Student: The target is a response regulatory domain-containing protein: MVLIDDDSLTNIINKRIIQMVNTTIEVVVFTDIEAAEIFLKTADQSGDYLILLDVNFPFSSGWEFLENYQQFHIQSKVIVLSSSIDTYDRDKARKYSMVVDYITKPLSLEMVKEMLYA

The starting nanobody is: QVQLVESGGGLAKPGGSLRLSCVATGTLFKYYFMGWYRQAPGKDRELVAEILSDDIIIYADSVKGRFTISRDDAKNAVYLQMSDLKSEDTAVYYCNIKDYDEDDPSLDSIDYWGQGTRVTVSS

The two are predicted to dock like this:
Amino acid sequence: MVLIDDDSLTNIINKRIIQMVNTTIEVVVFTDIEAAEIFLKTADQSGDYLILLDVNFPFSSGWEFLENYQQFHIQSKVIVLSSSIDTYDRDKARKYSMVVDYITKPLSLEMVKEMLYA
Amino acid sequence: QVQLVESGGGLAKPGGSLRLSCVATGTLFKYYFMGWYRQAPGKDRELVAEILSDDIIIYADSVKGRFTISRDDAKNAVYLQMSDLKSEDTAVYYCNIKDYDEDDPSLDSIDYWGQGTRVTVSS
């Protein structure tokens, strides 16, 4: 799984919850969108990742990741994580074909089980 | 250098209660989980409970509703209140800290372990 979120506490919690569900899952964390794009351009050859993307960055937008997705030949599915209950962000996420779900934080064990095993 | 000192183990009857304590000394980063693992003879060590904050607590399914984990940051201590004890709870209980350097991009924890305290539940 790939976590793209600038908040270190959120990344620590989410990585721990994912490891609780399955300790064998590789979790790669990025606090910078450009670094995530560079990694996925070379590593995502067959769509074998699941990308958890926070769209709320203090100096940039996680929406830029979604805009750049096709240019970097990223193939893996994206789940948008947000603290917002705002229907505008949910409707905006639906416009991107690679986005398969929109989830309000915090992440739970049951949510991770559904992502991995549903 | 982080050191963990456990206490509170011992012998209990089924349906009884015990309270485990663990006090940490040394330097930790800003974010760390404190928790308890247990290992019964011939079995792998398994998570019992862990806590980052009052809002972020994880229990193994086998102990939900019977065990309560809590944390005292002023004492740098973690506690496990064990109630309705069963023979299956018999194990050596290990205090654990998972310490996170938020500047490490891997976000792999540095794990610290206590020496263990024995809990025996027998009729």

Tutor: Every structure and binding effect we discuss is computed rather than measured.

Student: The first round tries I58Y, numbering sequentially along each chain. The binder's Ile58, in CDR2, touches target Met20. What happens?

Tutor: It gives a predicted gain and becomes the running best. Tyr58 keeps that contact and adds target Ile17 and Leu109, so the ring probably covers more hydrophobic surface.

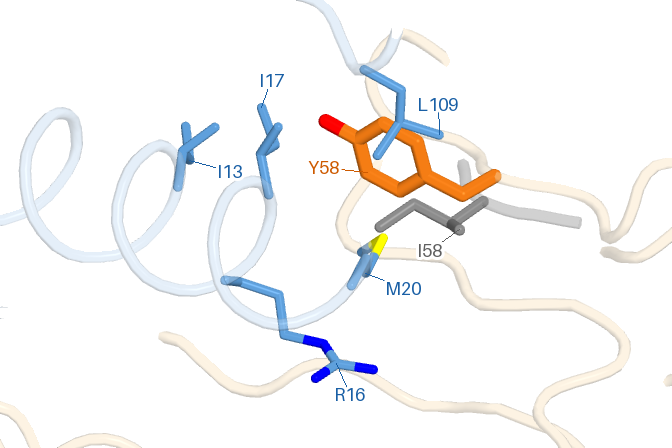
I58Y, with the old side chain gray, the new one orange, and target residues including Ile17, Met20 and Leu109 blue. The close-ups each come from a single predicted structure, whose polar contacts are dashed; the discussion ignores those that don't recur across predictions.

Student: What about D54P, D55R, Y58I and K98R? Neither aspartate has a steady partner, Tyr58 covers that patch, and Lys98 lies against target Arg16.

Tutor: A predicted loss, so they are dropped. Pro54 and Arg55 make no lasting contact, and Arg98 keeps the like-charge pairing. Ile58 reaches only target Met20, a likely cause given the previous round.

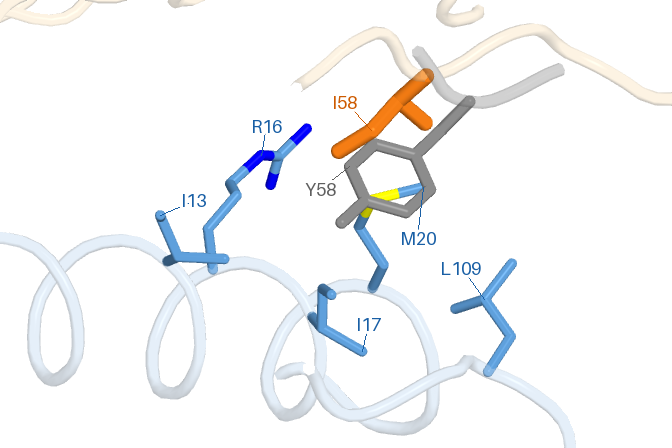
Y58I near target Ile17, Met20 and Leu109.

Student: And S106N, in CDR3? Ser106 makes a backbone hydrogen bond to target Lys15.

Tutor: This is a better predicted binder, and the mutation stays. Asn106 retains that bond and adds others to the backbone of target Val27 and Val29. Its amide apparently anchors the loop to this strand.

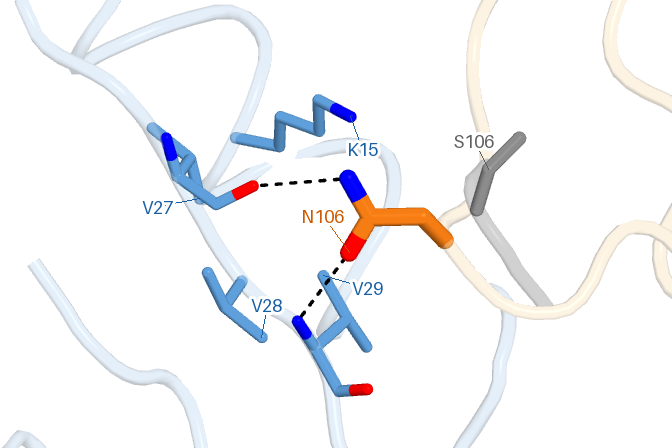
S106N beside target Lys15, Val27 and Val29.

Student: In CDR1, Tyr31 rests on target Leu9 and Ile12. What does Y31I do?

Tutor: Predicted binding is about the same, so Tyr31 remains. Isoleucine touches the same pair, suggesting that either hydrophobic shape serves.

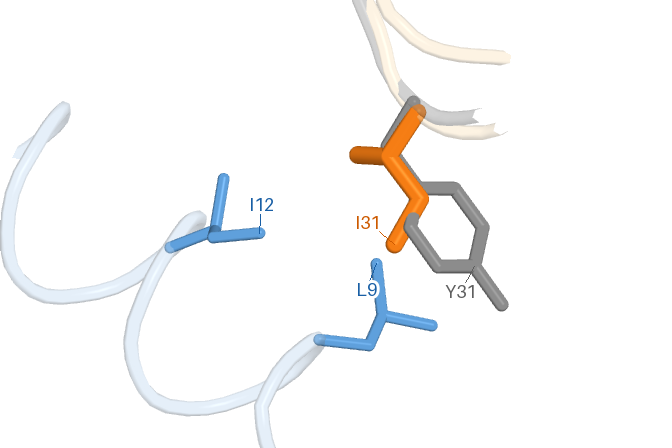
Y31I beside target Leu9 and Ile12.

Student: Next come Y31F, F33Y, L52N and D108K. On the target, the old residues meet Leu9 and Ile12, Arg16, Ile13, and Lys15, respectively.

Tutor: The predicted loss is large, and none is kept. Phe31 adds target Ile13 and Tyr33 adds target Met20, but Asn52 loses its contact, and Lys108 cannot make aspartate's salt bridge to target Lys15. Those last two changes are plausible causes, though neither is isolated.

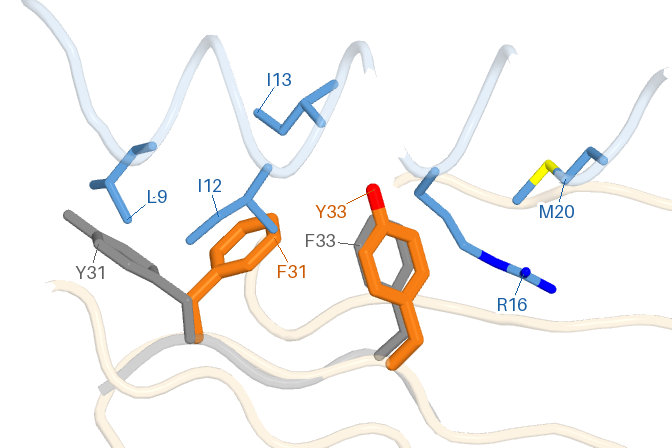
Y31F and F33Y with target Leu9, Ile12, Ile13, Arg16 and Met20.

Student: What about Y31V, L52D, Y100V and L107S? The first three positions cover target Leu9, Ile12 and Ile13, while Leu107 touches target Asn11, Ile12 and Val29.

Tutor: That is a far poorer predicted binder and is discarded. It cannot be placed reliably on the target, so its contacts are unknown. Making four side chains smaller or more polar may remove too much hydrophobic packing.

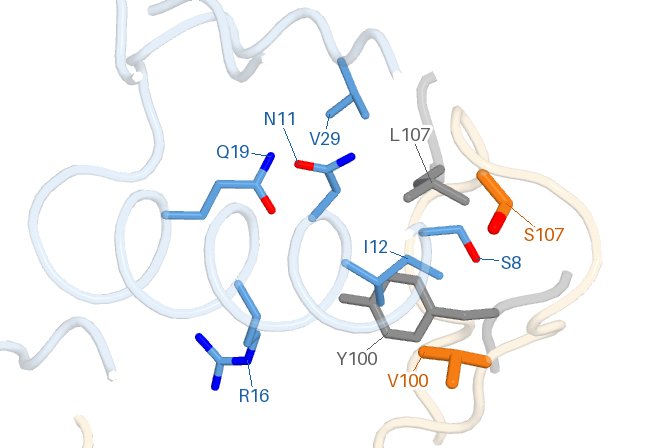
L107S and Y100V with target Asn11, Ile12 and Val29.

Student: And N106W? Asn106 hydrogen-bonds to target Lys15, Val27 and Val29.

Tutor: It brings a predicted loss, so asparagine stays. Trp106 keeps the backbone bond to target Lys15 and leans on target Val28, which apparently does not repay the two lost bonds to the strand.

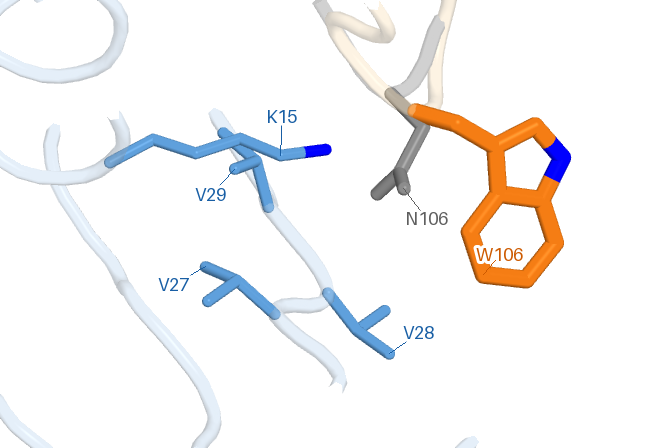
N106W beside target Lys15, Val27, Val28 and Val29.

Student: The next round combines L52F, I56F, Y100V and L107F. Leu52 and Ile56 touch target Ile13, Tyr100 touches target Ile12, and Leu107 meets target Asn11, Ile12 and Val29.

Tutor: Together they give a predicted gain, and all four join the running best. Phe52 adds target Leu9, Phe56 adds target Ile17 and Met20, and Phe107 adds target Ser8 and Thr31. Val100 still reaches target Ile12. The rings probably cover the helix more fully, but no single mutation can take the credit.

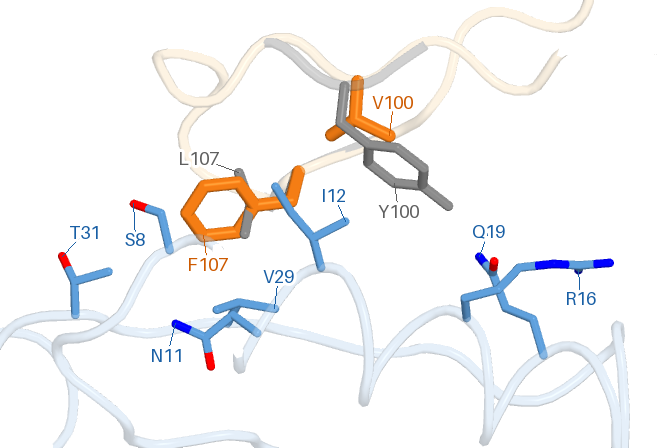
L107F and Y100V with target Ser8, Asn11, Ile12, Val29 and Thr31.

Student: Phe52 now lies on target Leu9 and Ile13. How does F52A fare?

Tutor: It is a poorer predicted binder, so Phe52 stays. Alanine only grazes target Ile13 and seems too short to cover this patch.

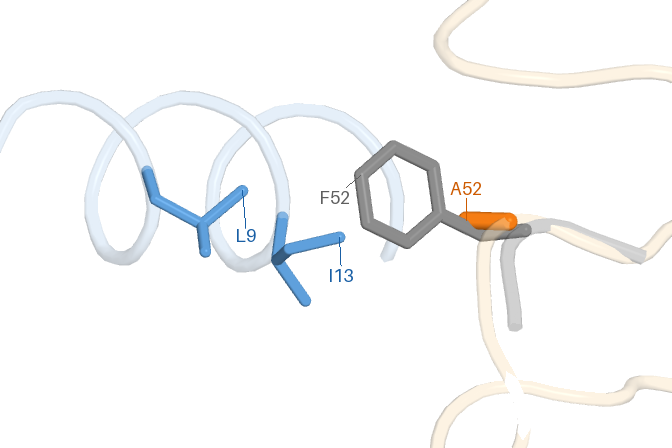
F52A beside target Leu9 and Ile13.

Student: And F107Y? Phe107 contacts target Ser8, Asn11, Ile12, Val29 and Thr31.

Tutor: The prediction is essentially unchanged, and Phe107 is retained. Tyrosine has the same partners, suggesting the ring does the work. A new hydrogen bond from binder Glu102 to target Ser8 brings no evident benefit.

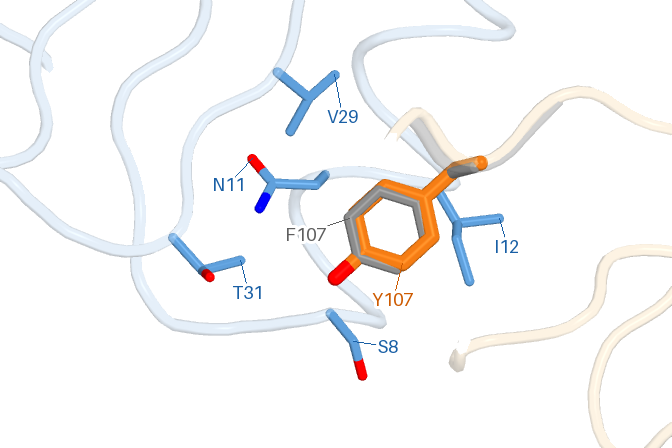
F107Y among target Ser8, Asn11, Ile12, Val29 and Thr31.

Student: What of F56I, E102D, N106P and F107L? Phe56 covers target Ile13, Ile17 and Met20, Glu102 brushes target Ser8, and Asn106 and Phe107 span the target's helix and strand.

Tutor: A large predicted loss leaves the running best as it is. The binder shifts: Ile56 keeps only target Ile17, Asp102 and Leu107 hardly reach the target, and Pro106 meets target Ser8 without asparagine's hydrogen bonds. Lost anchoring and reduced packing may both contribute.

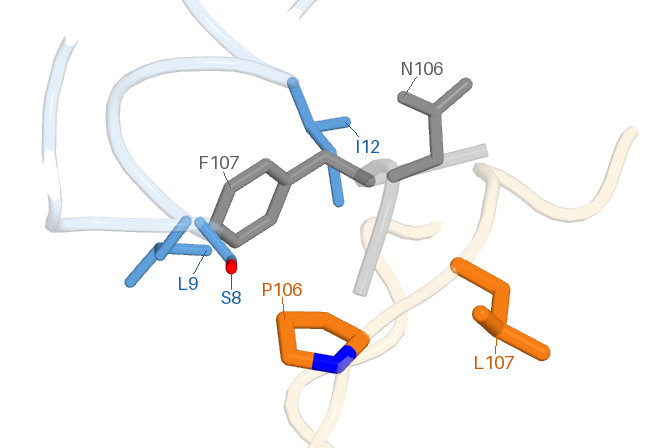
F107L and N106P near target Ser8, Leu9 and Ile12, with the old binder overlaid on the new pose.

Student: Binder Lys98 sits against target Arg16, both positively charged. What does K98E do?

Tutor: It makes a poorer predicted binder, so lysine stays. Glu98 keeps the contact and forms a salt bridge with target Arg16, so the contacts do not explain this result.

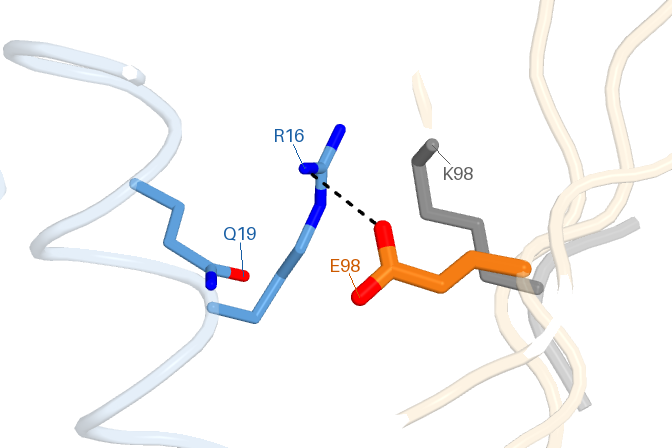
K98E near target Arg16 and Gln19.

Student: And F107D, replacing the ring that touches target Ile12, Val29 and their neighbours?

Tutor: A predicted loss, and it is set aside. Asp107 makes a backbone hydrogen bond to target Lys15, but the ring's packing disappears. Binder Asn106 loses its bonds to target Lys15 and Val27, and binder Asp108 loses its salt bridge. A hydrophobic side chain here may help position the whole loop.

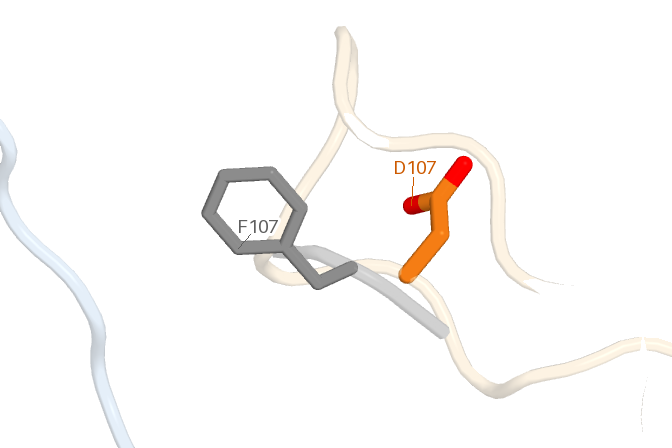
F107D, with the old binder overlaid on the new pose and no target residue near enough to draw.

Student: Binder Glu50 forms a salt bridge with target Arg16 and touches target Met20. What about E50R?

Tutor: The predicted loss is large, so Glu50 remains. No dependable binding arrangement emerges, probably because attraction to target Arg16 gives way to repulsion from a longer side chain.

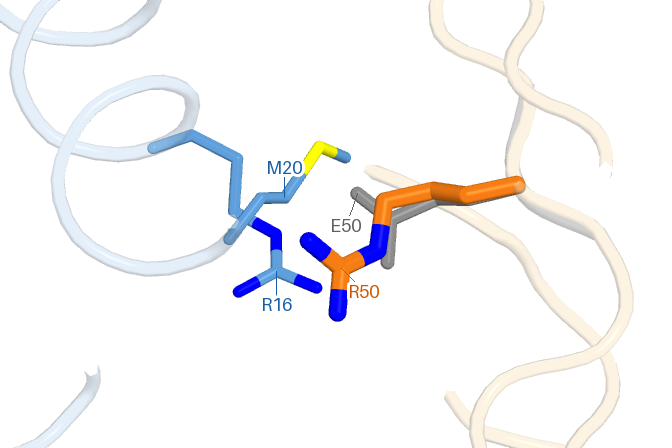
E50R near target Arg16 and Met20, with the variant overlaid on the earlier pose.

Student: And Y31I, F33E, Y58F and K98D? Tyr31 touches target Leu9 and Ile12; Phe33, target Ile12, Ile13 and Arg16; Tyr58, now target Met20 and Leu109; and Lys98, target Arg16.

Tutor: This far poorer predicted binder is dropped, and its placement is too uncertain to read contacts. Y31I alone was neutral earlier. Charge replacing the ring at 33, and another acid at 98, are suspects, but their effects cannot be separated.

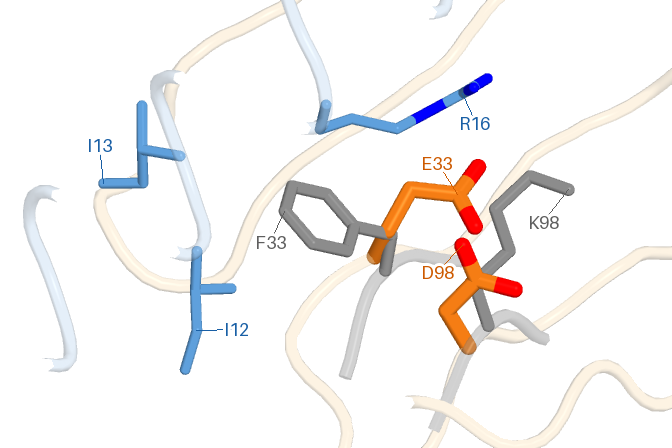
F33E and K98D near target Ile12, Ile13 and Arg16, with the variant overlaid on the earlier pose.

Student: Which design comes out best overall?

Tutor: The one carrying L52F, I56F, I58Y, Y100V, S106N and L107F, a far better predicted binder than the start: QVQLVESGGGLAKPGGSLRLSCVATGTLFKYYFMGWYRQAPGKDRELVAEIFSDDFIYYADSVKGRFTISRDDAKNAVYLQMSDLKSEDTAVYYCNIKDVDEDDPNFDSIDYWGQGTRVTVSS

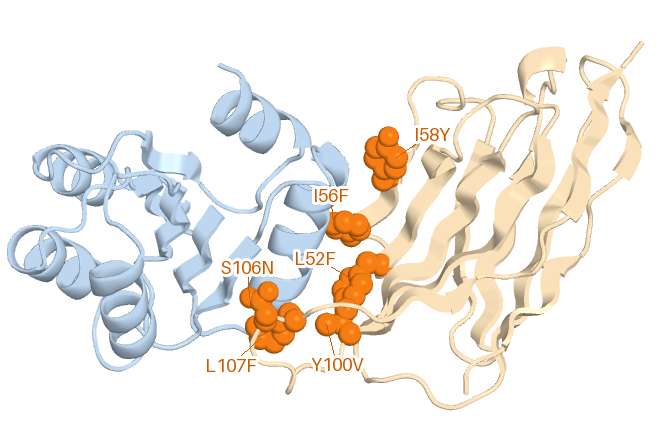
The final complex, with the target pale blue, the binder pale orange, and side chains that differ from the start as orange spheres.

Student: So what does this target want from a binder?

Tutor: The predictions favor broad hydrophobic cover of target Leu9, Ile12, Ile13, Ile17 and Met20, with aromatic rings at binder positions 52, 56, 58 and 107, alongside Phe33. The evidence for 56 comes only from combined mutations. Position 107 accepts phenylalanine or tyrosine, and 31 accepts tyrosine or isoleucine.

They also favor specific polar partners: binder Asn106 for the target's strand backbone, Glu50 for target Arg16, and probably Asp108 for target Lys15. In the binder, avoid alanine at 52, aspartate at 107, arginine at 50, and trading the hydrogen bonds at 106 for bulk. Keep Lys98 too, since glutamate there gives a predicted loss despite its new salt bridge.